Engineer: The target is holo-[acyl-carrier-protein] synthase from Desulfurella.

Target sequence: MWAKRSYFANEADHRKSQMVGIDIEQTKRFEKMLKKFDKKTLLRVFSQEELEYCFSKKYPHIHLCGKYCAKEAFFKATNIKIPLNKIEILNGTNGAPYIYINNKKFSADVSISHTDEYAVAVVICKTT

Starting binder: MKREQKQILRDVIKATVARLGLGATEREVSSGAPQSVADDPDLKRLFKRDFGRSWVFHVMHAVEEIVDEVFDELRAAGLIPN

Modelled complex:
Amino acid sequence: MWAKRSYFANEADHRKSQMVGIDIEQTKRFEKMLKKFDKKTLLRVFSQEELEYCFSKKYPHIHLCGKYCAKEAFFKATNIKIPLNKIEILNGTNGAPYIYINNKKFSADVSISHTDEYAVAVVICKTT
Amino acid sequence: MKREQKQILRDVIKATVARLGLGATEREVSSGAPQSVADDPDLKRLFKRDFGRSWVFHVMHAVEEIVDEVFDELRAAGLIPN
């Protein structure tokens, strides 16, 4: 009983209250993906709305990479087991990313950054 | 990805080539392999066991290299043009 929460009852509670996920990927992998796979296959990773957003951009592969990083960061932060295409990284009018599941905004902060060669995303979940 | 899982994907890709014919493009063959895994409950379970919800991305990643290798083999065997 003491051992369940002993040396760090706070450690267990701390992890629940400070779930953070991060992911980084090479953008060239997504450039190769676009060349190697059809839209039907891409829709196994991304939603239709995500693809439409990314292909509206000058360099779609960079934005696809960023959204993938956000999906992986979300998983690392939450351990929620759902398919990649059901974790939607959608954008507000100012371009800021938000996480949607089942058409509902998920209560977490997400930030995405990229260069020509890499994209990185961080997801921070709130307990309250 | 484990060696056994890569060999399974290689077999899936070769079967995809046989089904589509030697005139099939690399893109057509590459796209067929994730579909074949998704359609086979035993194969899907195998990849989901190790990669969970991200299994399709990991399969796609491995397929990119394996398709190149298979097509190189077919060229070396004289079965498709150089």
């Amino acid at each position: 009983m003491w051992a369940k929460r002993s040396y760090f009852a706070n450690e267990a509670d701390h992890r629940k209250s400070q779930m953070v996920g991060i992911d980084i990927e090479q953008t060239k992998r997504f450039e190769k993906m676009l060349k190697k796979f059809d839209k039907k296959t891409l829709l196994r990773v991304f939603s239709q709305e995500e693809l439409e957003y990314c292909f509206s951009k000058k360099y779609p592969h960079i934005h696809l990479c960023g959204k993938y990083c956000a999906k992986e960061a979300f998983f690392k932060a939450t351990n929620i087991k759902i398919p990649l295409n059901k974790i939607e990284i959608l954008n507000g009018t100012n371009g800021a990313p938000y996480i949607y599941i089942n058409n509902k905004k998920f209560s977490a902060d997400v930030s995405i950054s990229h260069t020509d060669e890499y994209a990185v995303a961080v997801v921070i979940c709130k307990t309250t | 990805m484990k060696r056994e899982q890569k060999q399974i994907l290689r077999d899936v890709i070769k079967a995809t080539v046989a089904r589509l014919g030697l005139g099939a493009t690399e893109r057509e063959v590459s796209s067929g392999a994730p579909q074949s895994v998704a359609d086979d409950p035993d194969l899907k379970r195998l990849f989901k066991r190790d990669f969970g919800r991200s299994w399709v991305f990991h399969v796609m990643h491995a397929v990119e290299e394996i398709v190149d290798e298979v097509f190189d083999e077919l060229r070396a065997a004289g079965l498709i043009p150089n």

All structures and binding outcomes here are computed predictions, with no laboratory measurement behind them.

The first variant combines R27F, S31L and D68Y. What do those binder positions touch, and how does it fare?

Analyst: On helix 2, R27 lies against target K36 and F37 and hydrogen-bonds to the F37 backbone, while S31 hydrogen-bonds to target D38. On helix 4, D68 forms a salt bridge with target K36. The predicted effect is strongly negative, and no reliable bound arrangement emerges. Giving up these polar interactions together may be too costly. The starting design remains the template, the one we build on.

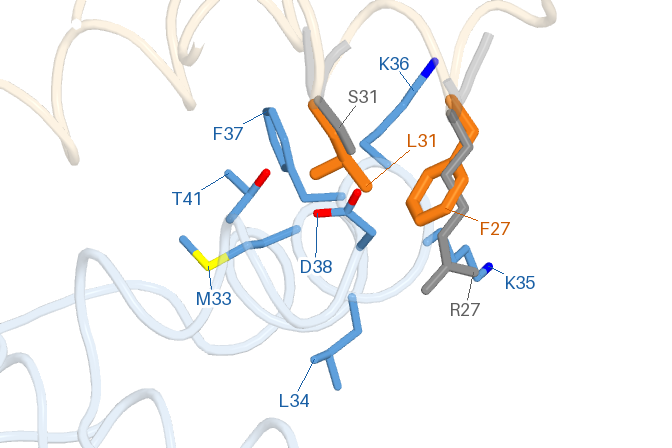
R27F and S31L are overlaid on the earlier pose near target K36, F37 and D38, with old side chains gray, new ones orange and target residues blue. These views use one predicted model apiece and draw its polar contacts as dashes; a bond that most other predictions lack is treated as absent in the text.

Engineer: What about H61E alone?

Analyst: Binder H61, on helix 4, rests against target R29 and hydrogen-bonds to it. Predicted binding is essentially unchanged, so the template stays. The glutamate forms a salt bridge with the same arginine, apparently trading one useful interaction for another of similar worth.

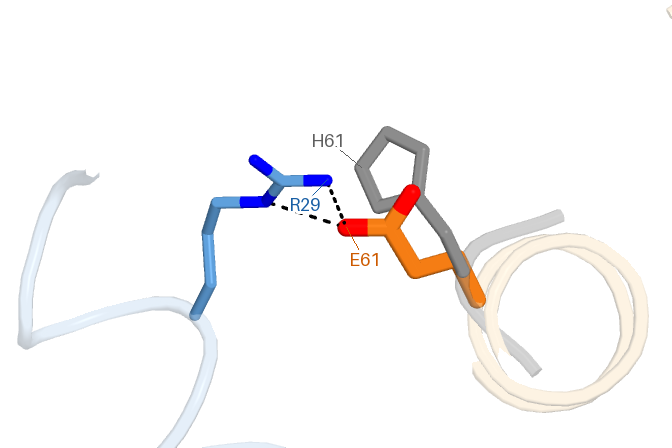
Binder mutation H61E is shown beside target R29.

Engineer: How do E26K, A38V and D68E do together?

Analyst: Binder E26, on helix 2, and D68 both form salt bridges with target K36, while binder A38 only grazes target R44. This variant underperforms badly in silico and cannot be placed on the target with confidence. Putting a lysine next to a lysine is a plausible cause, since it turns attraction into repulsion, but the other mutations could contribute.

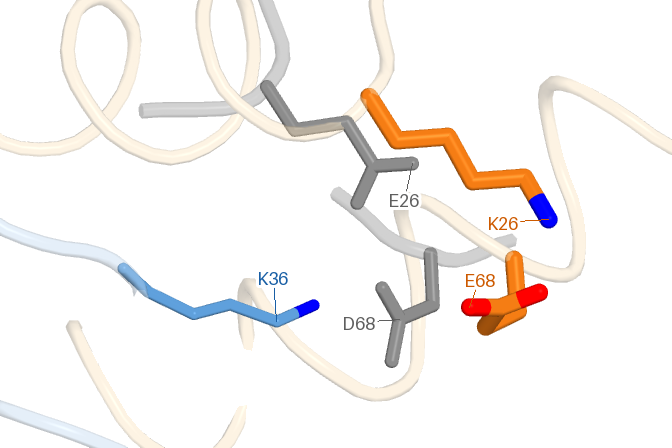
Binder mutations D68E and E26K are shown with target K36.

Engineer: And Q35M with F57Y and E64R?

Analyst: Binder Q35 hydrogen-bonds to target R44. On helix 4, F57 nestles against target R29, F30 and Y68, and E64 lies against target K36 and F37. The combination is predicted to impair binding severely, leaving no dependable contacts to read. It removes a polar partner for an arginine, adds a hydroxyl at a largely nonpolar site and brings positive charge toward a lysine. Any of these might matter.

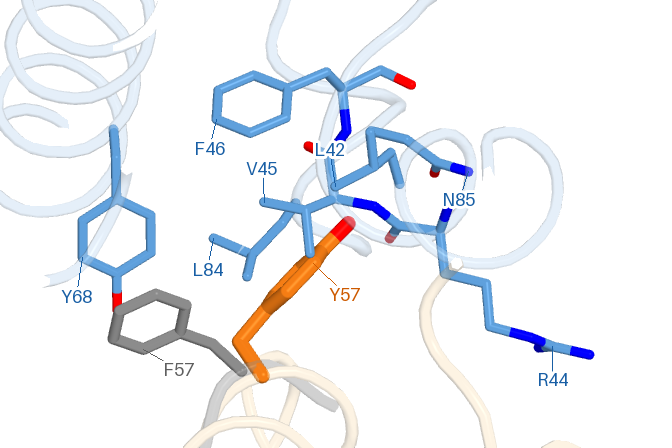
F57Y is overlaid on the earlier pose near target R44, V45 and Y68.

Engineer: What happens with R53W, M60L and D68M?

Analyst: Binder R53 reaches from a loop to target F75 and I82. M60, on helix 4, fits among target M33, F37, T41 and V45, and binder D68 pairs with target K36. The predicted effect is sharply negative, and the binder's placement is uncertain. A bulky tryptophan, a less adaptable leucine or the missing negative charge could each be responsible.

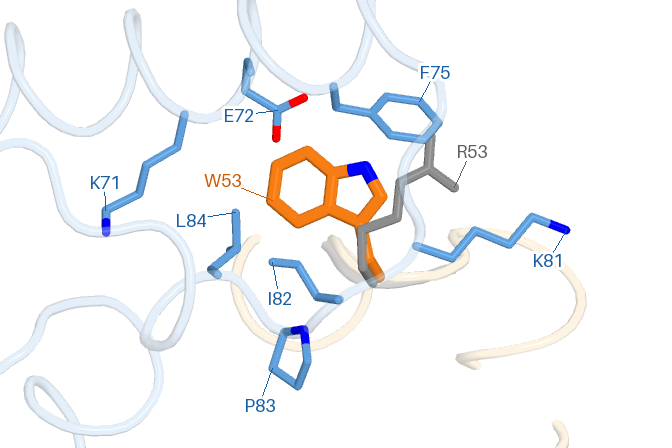
R53W is overlaid on the earlier pose near target F75, K81 and I82.

Engineer: Suppose the mutations are S30M, F57R and V63Y.

Analyst: Binder S30 and V63 touch target F37 from helices 2 and 4, and binder F57 sits by target R29, F30 and Y68. This one underperforms by a wide margin in silico, with no trustworthy complex. Larger residues may crowd target F37, and arginine probably suits a nonpolar site next to target R29 poorly.

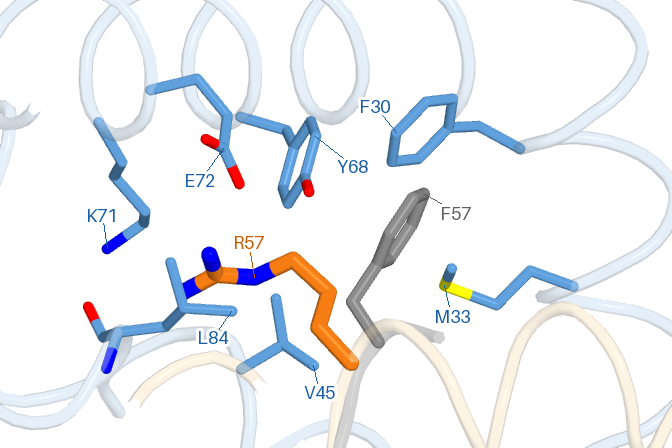
F57R is overlaid on the earlier pose among target F30, M33, V45 and Y68.

Engineer: What does F57H do by itself?

Analyst: It replaces only the phenyl ring that meets target R29, F30 and Y68. That is predicted to impair binding greatly. There is no reliable structure to inspect, but histidine is much more polar than phenylalanine, so I infer that this site needs a hydrophobic residue and that a flat ring is not enough.

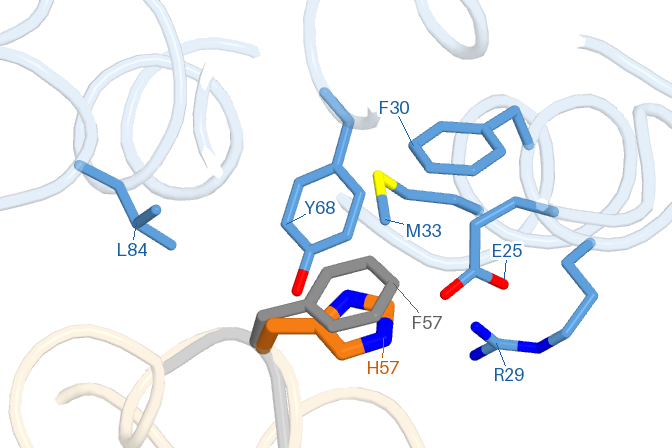
F57H is overlaid on the earlier pose near target R29, F30 and Y68.

Engineer: How about R53P?

Analyst: This is the binder's loop arginine, lying against target F75 and I82. The predicted effect is strongly positive, and the variant becomes the template. Proline touches target F75 and K81, and elsewhere binder R27 gains a hydrogen bond to the backbone of target L34. Proline may steady the loop while offering a compact nonpolar surface, and removing a positive charge near target K81 could also help.

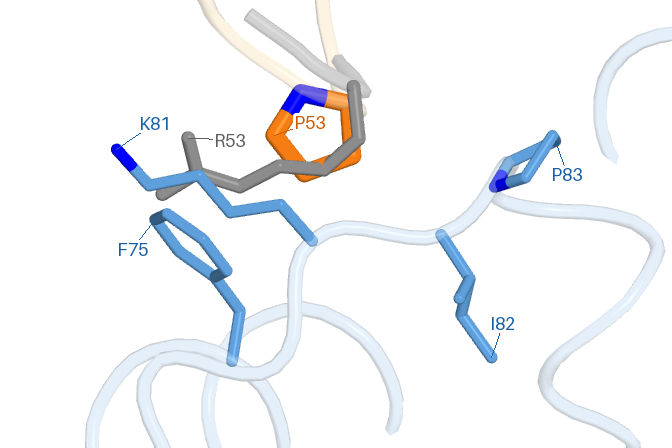
R53P is shown with target F75, K81, I82 and P83.

Engineer: With P53 in place, what do R27I, E64D and D68E do?

Analyst: Binder R27 now hydrogen-bonds to the backbone of target L34 and F37. Binder E64 rests on target K36 and F37, and D68 pairs with that lysine. The variant heavily underperforms the template in silico. I27 touches target K36 and D38 but makes no backbone bonds. D64 forms salt bridges with target K32 and K36, E68 finds no steady partner, and binder P34 loses target F37. Positions 27 and 64 also leave that ring, so the new charge pairs probably cannot repay the losses.

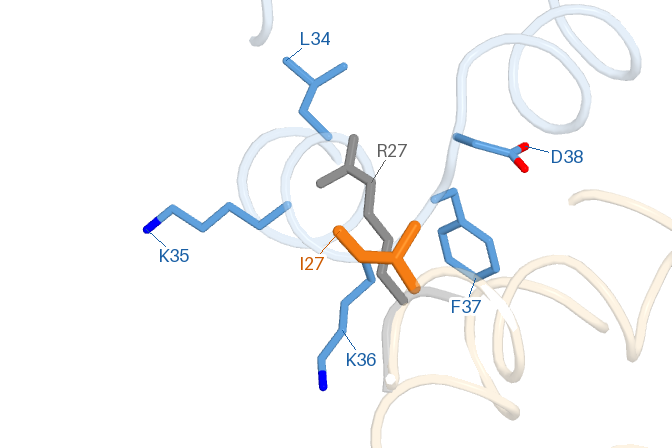
R27I is shown beside the target stretch from L34 to D38.

Engineer: What about S31T?

Analyst: In the template, binder S31 hydrogen-bonds to the backbone of target D38. The mutation is predicted to impair binding severely. Threonine touches that residue without making the bond, while binder P34 loses target T41 and binder E64 loses target F37. An extra methyl group so close to the backbone may shift how the helices sit on the target.

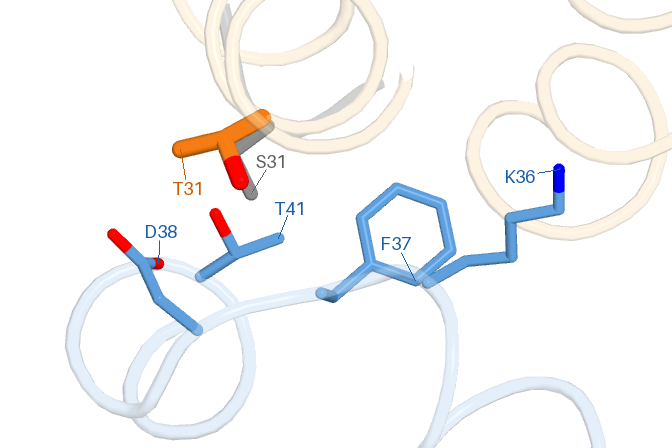
S31T is shown with target K36, F37, D38 and T41.

Engineer: And E64A?

Analyst: Binder E64 lies against target K36 and F37 without forming a salt bridge. The alanine variant far outperforms the template in silico and takes its place. A64 keeps both contacts and adds target K32, and binder D68 gains a salt bridge with that same lysine. The glutamate may have occupied tight space without satisfying its charge, whereas a methyl group could let helix 4 settle closer.

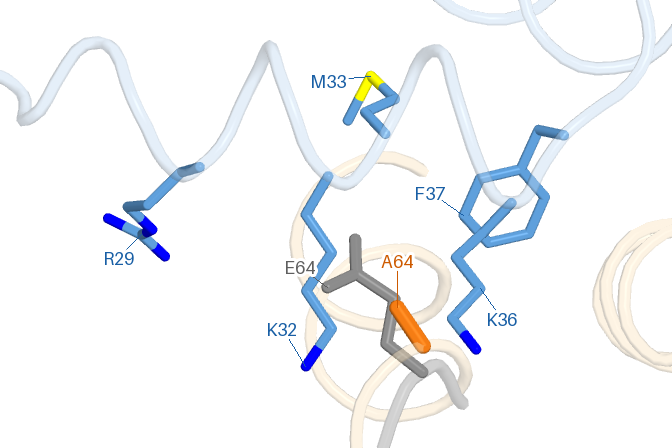
E64A is shown with target K32, M33, K36 and F37.

Engineer: On the template with P53 and A64, how do P34M, F57V and E65D fare?

Analyst: Binder P34, in helix 2, touches target F37 and T41. Binder F57 now meets target F30, M33 and Y68, and E65, on helix 4, only brushes target K32. The predicted effect is positive, and all three mutations are carried forward. M34 keeps the proline's partners, V57 sits against target M33, V45 and Y68, and D65 forms salt bridges with target R29 and K32.

The surrounding contacts shift too. Binder Q35 gains a hydrogen bond to target K40, for example, while binder M60 loses target V45 and binder A64 loses target F37. Methionine may suit the helix better, valine keeps its site hydrophobic, and aspartate seems well placed between two positive charges. Their individual contributions cannot be separated.

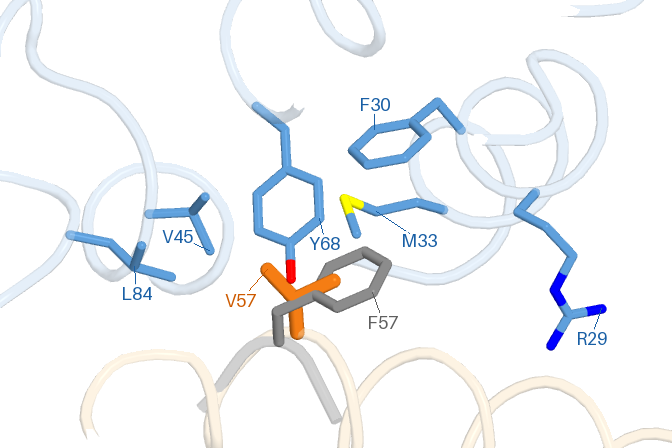
F57V is shown among target F30, M33, V45 and Y68.

Engineer: What does V56L do on that template?

Analyst: Binder V56, on helix 4, contacts target V45. The predicted effect is neutral, so valine stays. Leucine meets target R44 instead, while binder S54 picks up target Y68 and binder A64 regains target F37. The position seems to accept either aliphatic residue, and added contacts need not mean better predicted binding.

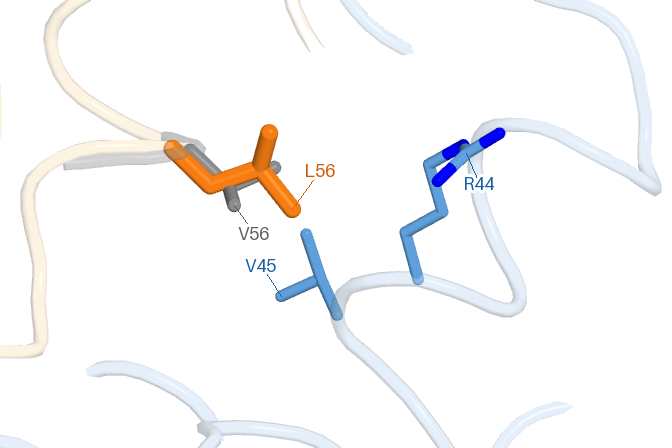
V56L is shown beside target R44 and V45.

Engineer: And H61M?

Analyst: Binder H61 rests on target R29 and F30, with a backbone hydrogen bond to the arginine. The variant performs about level with the template in silico and is not adopted. Methionine keeps both neighbors and adds target M33, but the hydrogen bond goes, and binder M34 loses target F37. Since glutamate is also tolerated here, the position appears undemanding about side-chain chemistry.

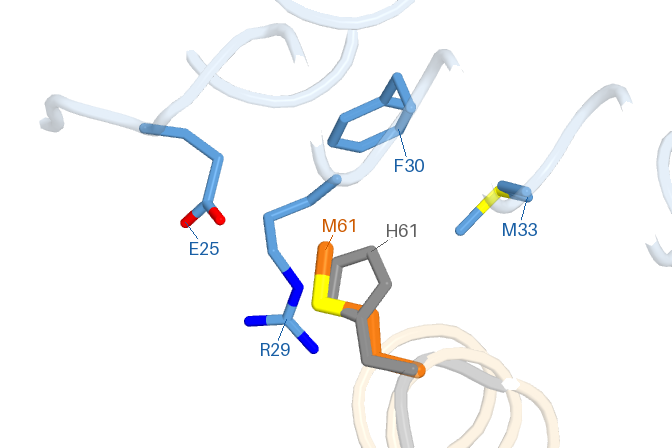
H61M is shown with target R29, F30 and M33.

Engineer: How does R27M compare?

Analyst: Here binder R27 hydrogen-bonds to the backbone of target L34 and K35 and lies along target K36 and F37. Predicted binding hardly moves, and the template keeps arginine. Methionine covers target K36, F37 and D38 without those bonds, while binder S31 and M34 lose some packing. A long, flexible side chain may be enough, which suggests that lost hydrogen bonds alone do not explain the variants containing R27F or R27I.

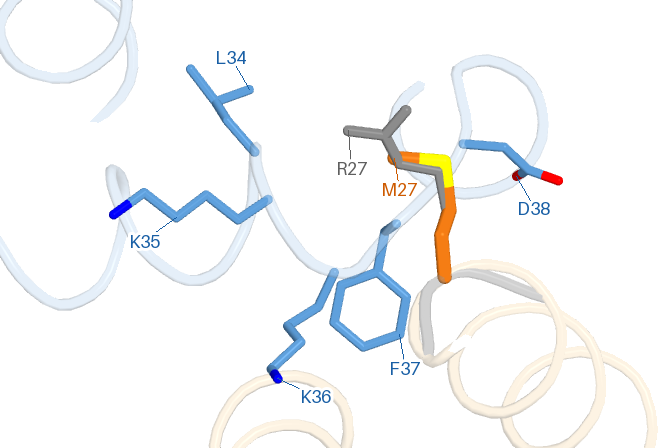
R27M is shown beside target L34, K35, K36, F37 and D38.

Engineer: What about S31N?

Analyst: Binder S31 touches target D38 and hydrogen-bonds to both its backbone and its side chain. There is no appreciable predicted effect, so serine remains. Asparagine bonds to the backbone of target K36 and D38 and to target T41. It also touches target F37, which binder R27 lets go. Set beside S31T, this suggests the site can take a larger polar residue, provided it does not branch right next to the backbone.

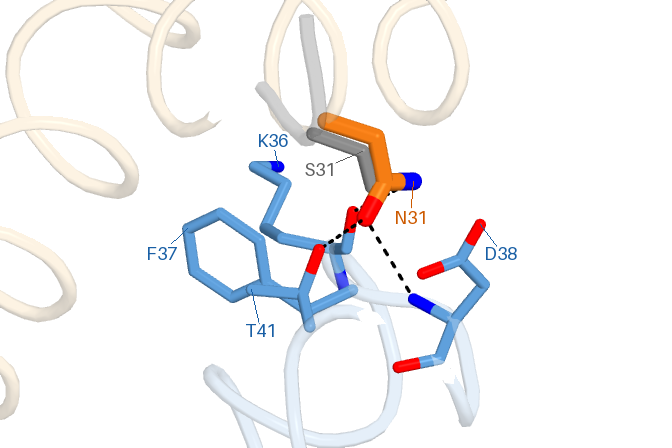
S31N is shown with target K36, F37, D38 and T41.

Engineer: And S31T together with M60I and V63A?

Analyst: Binder S31 has those bonds to target D38. Binder M60 fits against target M33, F37 and T41, and binder V63 also meets that phenylalanine. The combination is predicted to impair binding, and the template stands. T31 keeps the backbone bond but loses the side-chain one, I60 retains the methionine's partners, and A63 scarcely reaches target F37. Binder M34 gains contact with target R44. Thinner packing and the lost bond are plausible causes, though only S31T has a negative prediction by itself, on an earlier template.

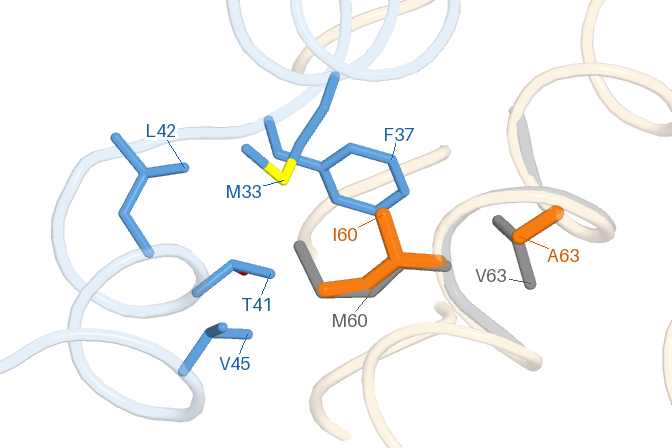
M60I and V63A are shown with target M33, F37, T41 and V45.

Engineer: Which design is best overall?

Analyst: The template carrying P34M, R53P, F57V, E64A and E65D. It far outperforms the starting design in silico, and its interface is predicted with confidence.

Final binder: MKREQKQILRDVIKATVARLGLGATEREVSSGAMQSVADDPDLKRLFKRDFGPSWVVHVMHAVADIVDEVFDELRAAGLIPN

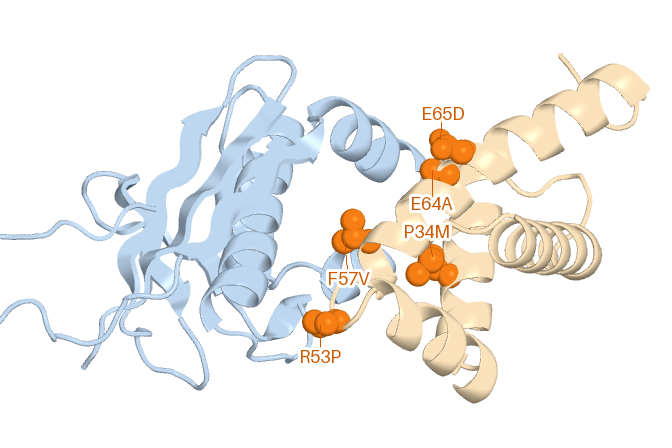
The whole final complex is shown with the target pale blue, the binder pale orange and the side chains that differ from the start as orange spheres.

Engineer: So what does this target want from a binder?

Analyst: The predictions favor two helices enclosing target F37 and covering the nonpolar surface around target M33, V45 and Y68. Binder M34, V56, V57, M60 and V63 supply the hydrophobic side chains, helped by a small S30 and a long, flexible residue at 27. The clearest individual gains come from proline at binder position 53, against target F75, and alanine at 64, close to target K32 and K36.

Around that core, the favored design has acidic residues at binder positions 26, 65 and 68 facing the positive patch of target R29, K32 and K36. Serine or asparagine suits position 31, bonding to the backbone of target D38, while binder positions 56 and 61 allow some variation.

The predictions argue against threonine at binder position 31 and a polar residue such as histidine at 57. Less firmly, because the evidence comes from combined mutations, they also discourage placing positive charge near target K36, giving up the salt bridge from binder D68, and either crowding or thinning the packing around target F37.